Interviewer: The target is a polymerase nucleotidyl transferase domain-containing protein from the Terrabacteria group.

Target sequence: MDPIVGDRLEEVAALCRAANIRRLDLFGSAALGTVDPETSDLDYVVDLGEYEPGVAMRYLRFAEALGTLFGRAVDLGTVPSIKDPTFKAEVDRTSRRIFGEQ

Starting minibinder: SPPHFDLSGLSEKQLLEVADVLEEILNKLLSKTKDKEAIKGIKDNLIVIKKVDAGLVNMQYAAELVIWDIFEESDDEELLEELKKRVEKIMN

Folding the sequences together gives this model.
């Protein structure tokens, strides 16, 4: 896991609790420890739990908070959206749980 | 239960077209509903999706969740069917 994320896991956990996130995974370059400081986005998959009214706002506020914490763009996918086989294979190969139960 | 729409593969231009459809549907819902605050809240989310500065937010996933919220907040089957048809046209 790249230190850019690994050094801030308690802050990430605080954001997850505030947004009522069920699980959060890191994948891609940040999970592999290969972040390019100038160009890489931070890639996440979020499990928002059971959807309730206001889920779009909850997602948007959480994504904004993550981006603010790291000072860079984040790519925040949702669990139901992992349908593309190429994207799913990358997530399955590289993902690391950083918040929530397995 | 609201459906989970899959907008994967759409270009940025196509995703902006989806956002415009959603705004039109939300405006129609605002003219017909007593609970305007929930619909206004959903519409405000579209502003974030459409901003250039929204590089902190993936437009595809945000739009999918906005659609879910619209289906949850509305029982207007005619407007929901219009939404489905117009989004499907953009996808093709």
């Amino acid at each position: 896991m790249d230190p850019i994320v690994g050094d801030r896991l308690e802050e990430v956990a605080a954001l997850c609790r505030a947004a009522n996130i069920r699980r959060l995974d890191l994948f891609g370059s940040a999970a592999l420890g290969t972040v390019d400081p100038e160009t890489s986005d931070l890639d996440y998959v979020v499990d928002l739990g059971e959807y309730e009214p206001g889920v779009a706002m909850r997602y948007l506020r959480f994504a904004e908070a993550l981006g603010t914490l790291f000072g860079r763009a984040v790519d925040l996918g949702t669990v139901p959206s992992i349908k593309d086989p190429t994207f799913k294979a990358e997530v399955d190969r590289t993902s690391r749980r950083i918040f929530g139960e397995q | 239960s609201p459906p989970h729409f899959d907008l994967s593969g759409l270009s940025e231009k196509q995703l902006l077209e989806v956002a415009d459809v959603l705004e039109e549907i939300l405006n129609k819902l605002l003219s017909k509903t007593k609970d305007k605050e929930a619909i206004k809240g959903i519409k405000d989310n579209l502003i974030v999706i459409k901003k250039v500065d929204a590089g902190l937010v993936n437009m595809q996933y945000a739009a999918e969740l906005v659609i879910w919220d619209i289906f949850e907040e509305s029982d207007d089957e005619e407007l929901l069917e219009e939404l489905k048809k117009r989004v499907e046209k953009i996808m093709n």

Designer: All structures and effects on binding here are computed, not measured, and reflect a structure prediction model's assessment of the interface.

Interviewer: What does Asn45→Asp do in the binder's second helix?

Designer: Predicted binding is reduced. Asn45 rests against target Met57 and Leu60. In a shifted pose, Asp instead meets target Gly54 and Ala56, hydrogen bonding to the Gly54 backbone. Other contacts form, but binder Trp68 loses target Glu52 and Val55, and binder Asp6 loses target Lys83. The new contacts apparently do not repay that rearrangement, so the starting design remains the current lead.

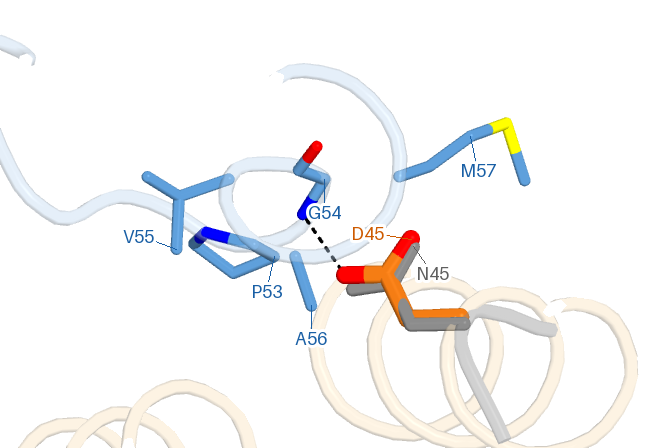
Asn45→Asp with the old binder overlaid on the new pose, showing the old side chain in gray, the new in orange and target Pro53 through Met57 in blue. Throughout, dashed lines are the polar contacts of just the one model drawn; the text goes by what most predictions agree on, which may be fewer bonds.

Interviewer: How about Asp6→Ala, Ala62→Ser, Asp69→Ala and Glu72→Arg together?

Designer: The predicted loss is large. In the current lead, binder Asp6 contacts target Lys83, Ala62 meets target Tyr59, and Glu72 meets target Pro53. Binder Asp69 hydrogen bonds to the backbone of target Gly54, Val55 and Ala56, which an alanine side chain cannot do. The variant cannot be placed reliably on the target, and no single substitution can be blamed.

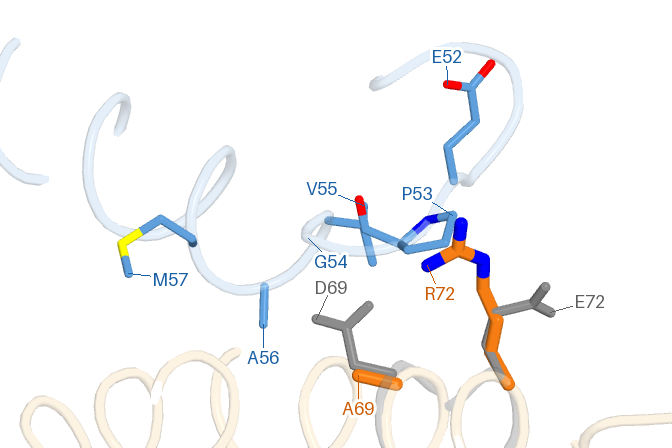
Asp69→Ala and Glu72→Arg overlaid on the earlier pose, with target Glu52 through Met57.

Interviewer: What happens with His4→Ile, in the binder's opening loop?

Designer: Predicted binding is improved, and this becomes the current lead. His4 lies against target Tyr51 and Pro80, whereas Ile has no lasting contact with the target. Elsewhere, binder Glu64 gains a hydrogen bond to target Ser81. The benefit may be indirect, since the contacts at position 4 do not explain it.

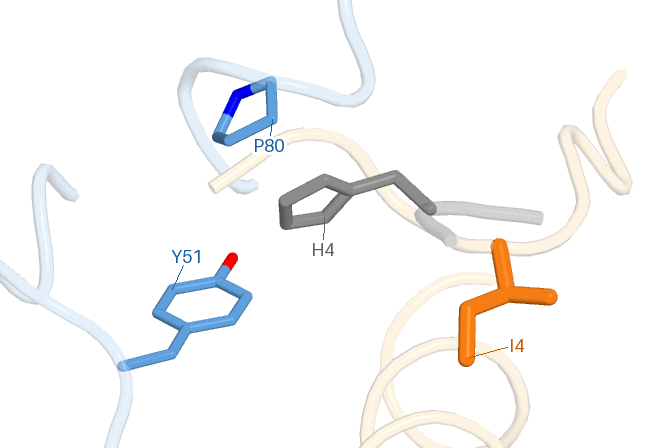
His4→Ile, with target Tyr51 and Pro80.

Interviewer: And Glu72→Arg alone, in the third helix?

Designer: It is predicted to bind far worse. Glu72 sits against target Pro53, while Arg only grazes target Tyr51, Glu52 and Pro53. Binder Asn45 picks up target Ala56. The longer, positive side chain may fit poorly beside this target loop, though such modest contact changes hardly explain the size of the loss.

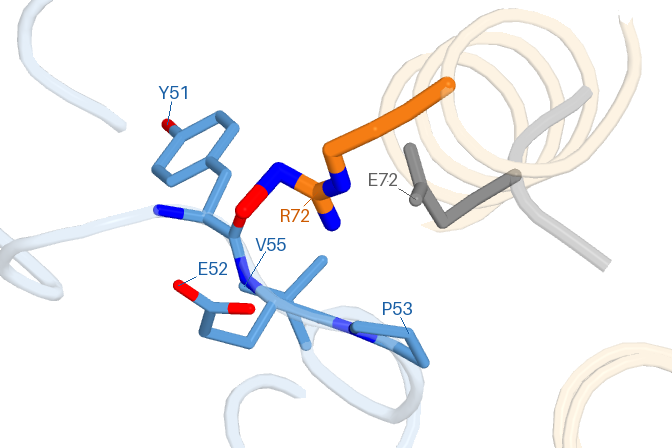
Glu72→Arg, with target Tyr51, Glu52, Pro53 and Val55.

Interviewer: This round combines Pro2→Leu, Leu56→Tyr, Asn58→Leu and Glu72→Leu. How does it fare?

Designer: The predicted effect is strongly negative. In the binder's loops, position 2 loses a faint contact with target Pro80, and position 56 stays unengaged. Leu58 settles on target Tyr59, where Asn brushes Tyr59, Asp75 and Leu76. Leu72 keeps target Pro53 and adds Glu52, but binder Trp68 loses target Glu52 and Val55. That disturbance might matter, though the substitutions cannot be judged separately.

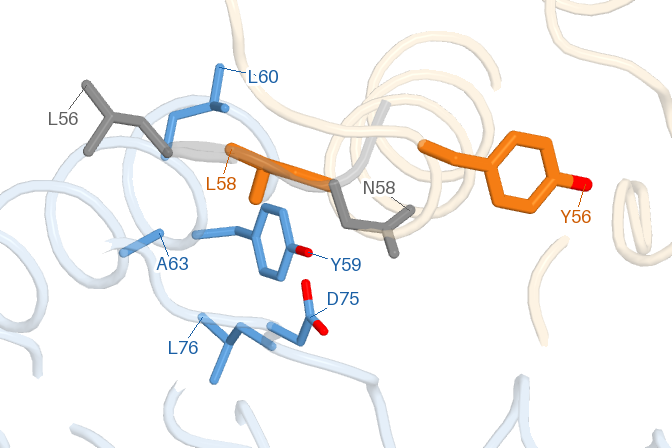
Asn58→Leu and Leu56→Tyr, with target Tyr59, Leu60, Ala63, Asp75 and Leu76.

Interviewer: What about Leu65→Met, Val66→Leu, Trp68→Tyr and Asp69→Ser, all in the third helix?

Designer: The set is predicted to be very damaging. Met65 keeps leucine's contacts with target Tyr51, Val55, Ala56 and Tyr59 and adds Leu48, while Leu66 sits more firmly on target Ala56. However, Tyr68 keeps only target Tyr51, giving up Glu52 and Val55, and Ser69 loses the backbone hydrogen bonds. The pose shifts, and the bond from binder Glu64 to target Ser81 disappears. Extra hydrophobic contact seems unable to offset these losses.

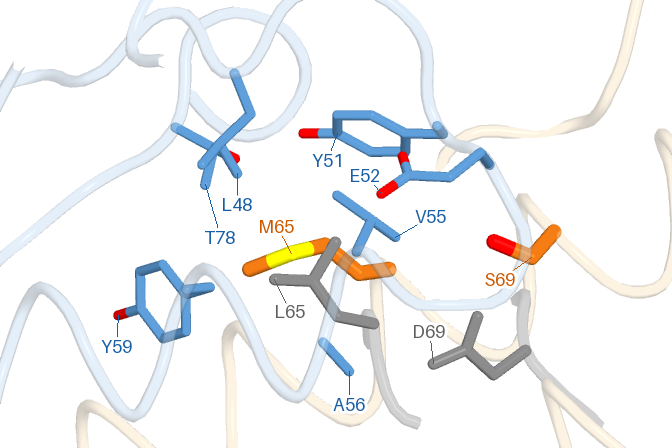
Leu65→Met and Asp69→Ser, with target residues including Leu48, Tyr51, Val55, Ala56 and Tyr59.

Interviewer: What does Val66→Gln do?

Designer: Predicted binding is sharply reduced. Val66 only skims target Ala56, Gln makes no consistent contact, and the binder takes a different pose. Valine may support the binder's own hydrophobic packing in a way a polar side chain cannot, but that is an inference.

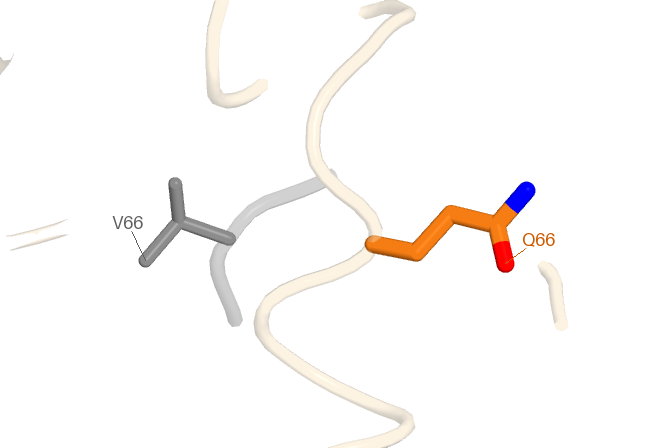
Val66→Gln, with the old binder overlaid on the new pose and no target residue close enough to draw.

Interviewer: And Asp69→Leu by itself?

Designer: That brings a large predicted loss. Leu touches target Tyr51, Pro53 and Val55, but the hydrogen bonds to the backbone of target Gly54, Val55 and Ala56 vanish. Other contacts rearrange, with binder Leu65 losing target Val55. A target helix begins here, and a helix's first turn exposes backbone NH groups that suit a carboxylate. Asp69 probably caps that helix, which leucine, though similar in shape, cannot do.

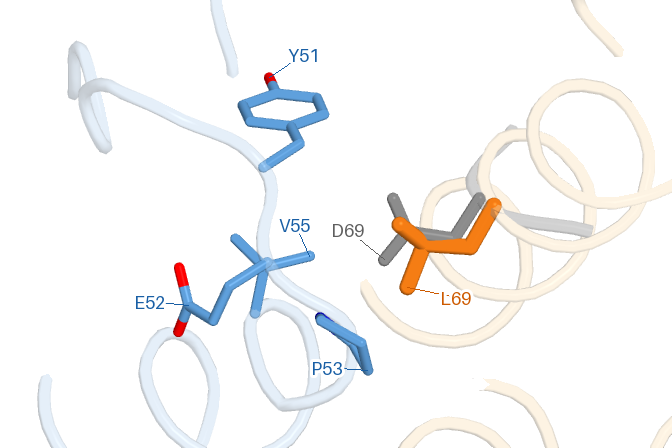
Asp69→Leu, with the old binder overlaid on the new pose beside target Tyr51, Glu52, Pro53 and Val55.

Interviewer: How does Ser1→Val turn out?

Designer: Predicted binding is essentially unchanged. Ser1 touches target Tyr51 and Val has no stable partner, while binder Asn45 gains target Ala56. The contact at the chain's tip looks dispensable. The current lead still carries only His4→Ile.

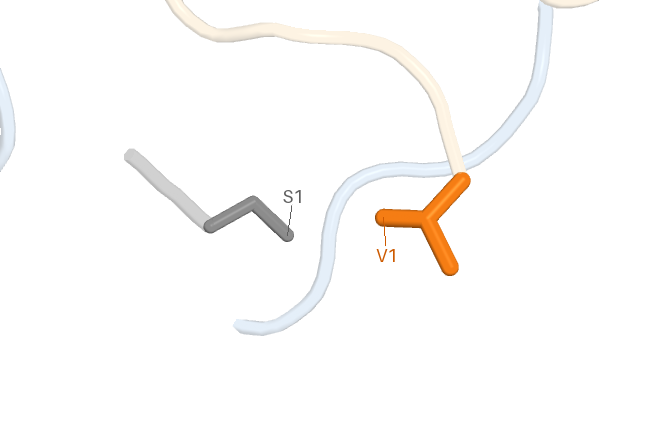
Ser1→Val, with the old binder overlaid on the new pose and no target residue within drawing range.

Interviewer: What about Tyr61→His, early in the third helix?

Designer: It is predicted to be advantageous and joins the current lead. Tyr61 lies against target Tyr59, Leu76, Gly77 and Ser81. His keeps Gly77 and gains both contact and a hydrogen bond with target Thr78. The binder's second helix also adjusts: Asp44 and Ile47 reach target Met57, Val48 reaches target Ala56, and Asn45 releases target Met57 and Leu60. A smaller side chain may let the binder sit more comfortably against the target strand.

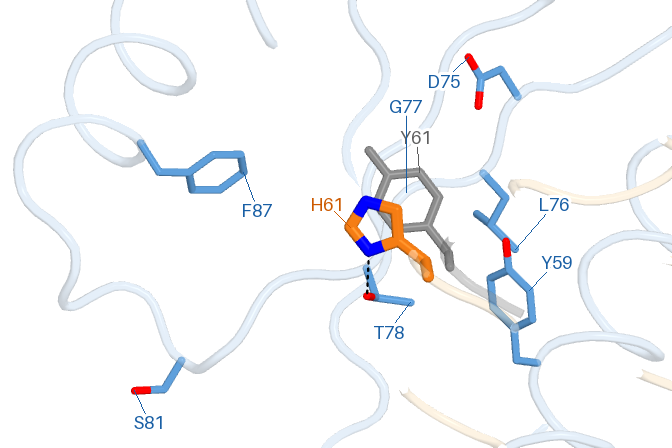
Tyr61→His, with target residues including Tyr59, Leu76, Gly77, Thr78 and Ser81.

Interviewer: What comes of Lys36→Pro in the second helix?

Designer: It is predicted to be tolerated, with no real gain, and is not kept. Neither residue engages the target. Proline often disrupts helices, but this position seems to accommodate it.

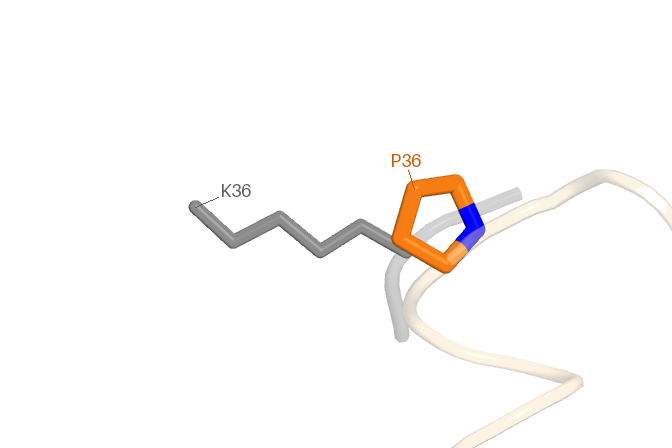
Lys36→Pro, with no target residue near enough to show.

Interviewer: And Glu72→Gln?

Designer: Predicted binding stays about the same, so Glu remains. Contact with target Pro53 becomes fainter, and binder Asp6 gains target Lys83. Negative charge therefore seems unnecessary at position 72, and arginine's problem may be its bulk or positive charge.

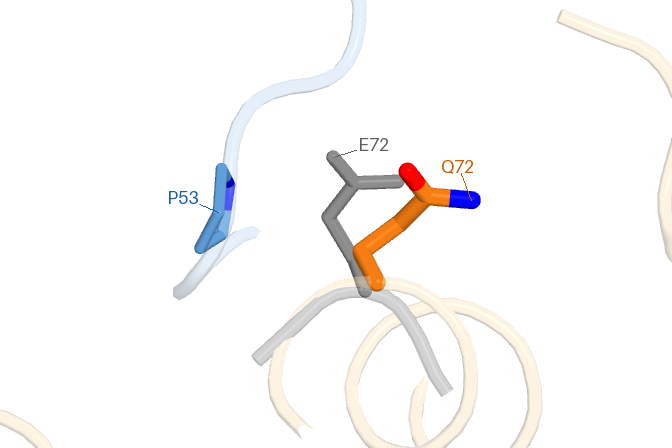
Glu72→Gln, with target Pro53.

Interviewer: What does His61→Leu do?

Designer: The predicted effect is neutral, and His stays. Leu keeps target Gly77 and Thr78 and adds Tyr59, but loses the hydrogen bond to Thr78. Binder Ser8 meets target Lys83, and binder Asn58 gains a backbone hydrogen bond with target Tyr59. Either these compensate, or being smaller than tyrosine matters more than histidine's hydrogen bond.

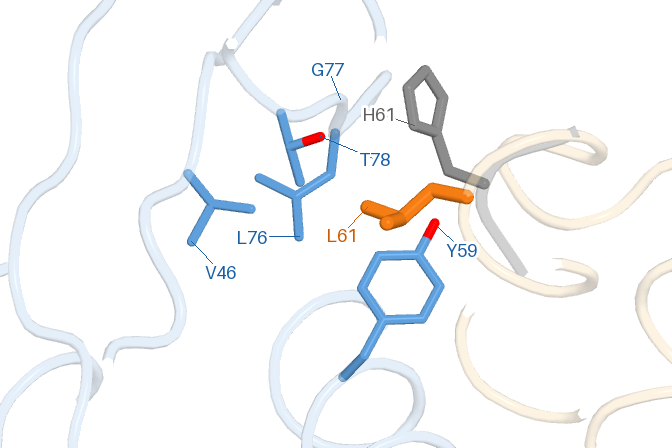
His61→Leu, with target Val46, Tyr59, Leu76, Gly77 and Thr78.

Interviewer: This round combines Ile4→Met, Asp53→Arg, His61→Ser and Ala63→Leu. What happens?

Designer: The variant is predicted to bind better, and all four enter the current lead. Positions 4, 53 and 63 have no persistent target contact before or after. Ser61 retains histidine's contacts and its hydrogen bond to target Thr78, touches target Tyr59, and adds hydrogen bonds to the Thr78 backbone and target Ser81. Binder Gln60 also meets Ser81. A small hydroxyl side chain plausibly suits this polar spot, but serine is not tested alone, and the others could contribute through the binder's fold.

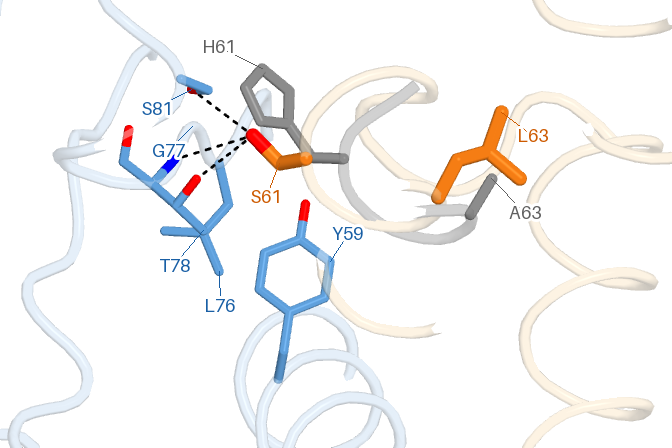
His61→Ser and Ala63→Leu, with target Tyr59, Leu76, Gly77, Thr78 and Ser81.

Interviewer: How about Ser1→Pro, Asp44→Trp, Asn58→His and Asp69→Lys?

Designer: Predicted binding is greatly reduced, and no trustworthy pose emerges. In the current lead, Ser1 is unengaged, Asp44 touches target Met57, Asn58 hydrogen bonds to target Asp75, and Asp69 holds the start of the target helix. Lysine's charged amine cannot accept those backbone hydrogen bonds, which makes it a reasonable suspect, although the other substitutions may share the blame.

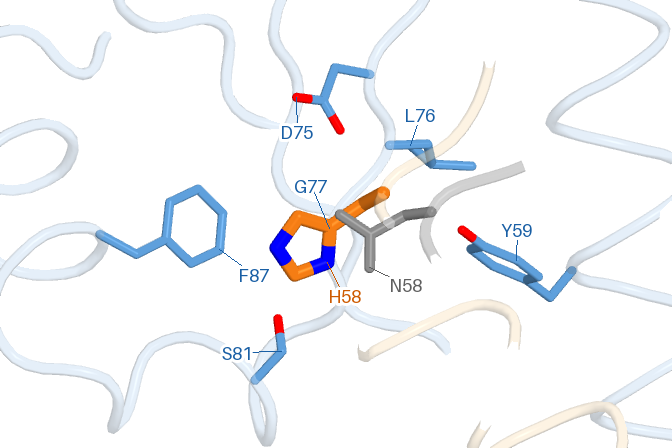
Asn58→His, with target residues including Tyr59, Asp75, Leu76 and Gly77.

Interviewer: What about Asp69→Asn?

Designer: It is predicted to be tolerated, without displacing the current lead. Asn keeps the backbone hydrogen bonds to target Gly54 and Val55 but drops the one to Ala56, while binder Glu73 gains one to the Gly54 backbone. Compared with leucine, this suggests that accepting hydrogen bonds matters more here than carrying a charge.

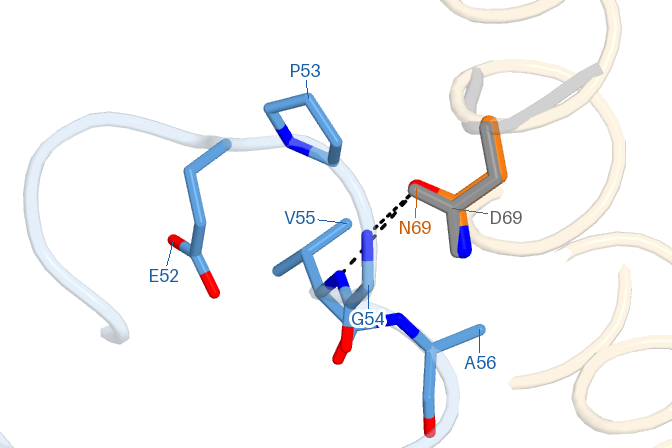
Asp69→Asn, with target Glu52 through Ala56.

Interviewer: And Val57→Ile, in the loop before the binder's third helix?

Designer: Predicted binding is about unchanged, and Val stays. Val57 leans on target Tyr59 and Ile on target Leu60, while binder Gln60 loses target Ser81. One hydrophobic contact appears to replace another.

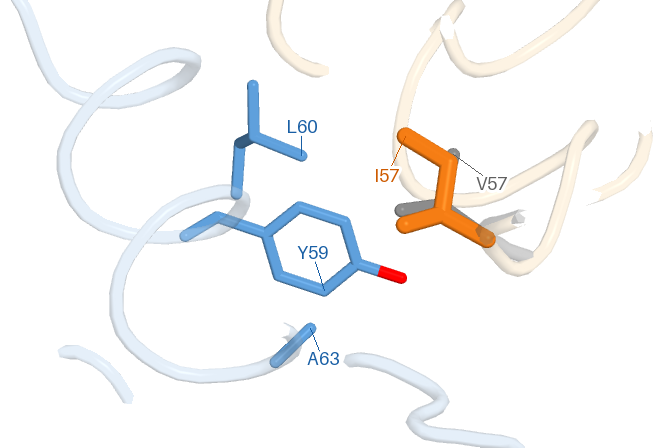
Val57→Ile, with target Tyr59, Leu60 and Ala63.

Interviewer: What does Glu73→Asp do in the third helix?

Designer: There is no clear predicted gain or loss, so it is not adopted. Glu73 rests against target Pro53, which the shorter Asp scarcely reaches. That contact seems to contribute little.

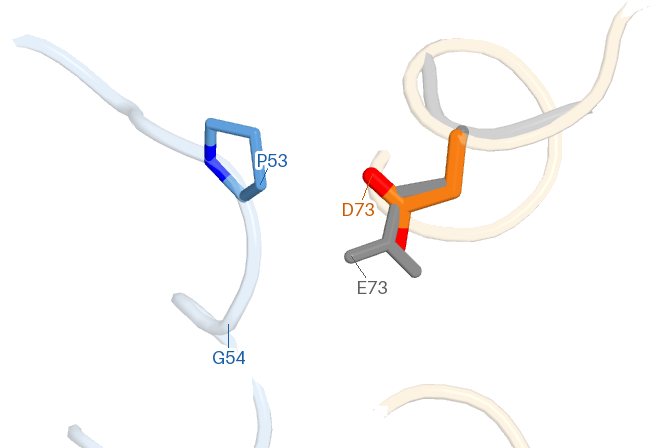
Glu73→Asp, with target Pro53 and Gly54.

Interviewer: Which design is best overall?

Designer: The one carrying His4→Met, Asp53→Arg, Tyr61→Ser and Ala63→Leu relative to the start. It is predicted to bind far better than the starting design, and its interface is modelled with confidence.

Its sequence is: SPPMFDLSGLSEKQLLEVADVLEEILNKLLSKTKDKEAIKGIKDNLIVIKKVRAGLVNMQSALELVIWDIFEESDDEELLEELKKRVEKIMN

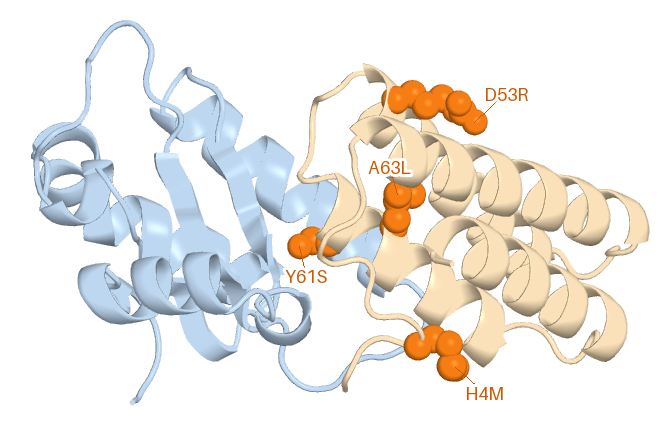
The final complex, with the target pale blue, the binder pale orange and side chains that differ from the start as orange spheres.

Interviewer: What does this target want from a binder?

Designer: The predictions favor a hydrogen bond acceptor, Asp or Asn, at binder position 69, facing the backbone of target Gly54 through Ala56. At position 61 they favor something smaller than tyrosine against target Gly77 and Thr78. His and Leu perform alike, and Ser, bonding to target Thr78 and Ser81, belongs to the best combination.

Between those sites, binder Leu65 covers a hydrophobic patch of target Leu48, Tyr51, Val55, Ala56 and Tyr59, flanked by binder Ala62 and the aromatic Trp68. Binder Asp44, Ile47 and Val48 gather around target Met57, Lys51 forms a salt bridge with target Glu64, and Asn58 hydrogen bonds to target Asp75. These roles rest on the modelled structure, since none of these positions is changed alone.

The predictions leave some freedom at binder positions 1, 36, 57 and 73, and accept Glu or Gln at 72. They disfavor Arg at 72, Gln in place of Val66, Asp at 45 in the starting design, and any substitution that gives up the backbone hydrogen bonds made by position 69.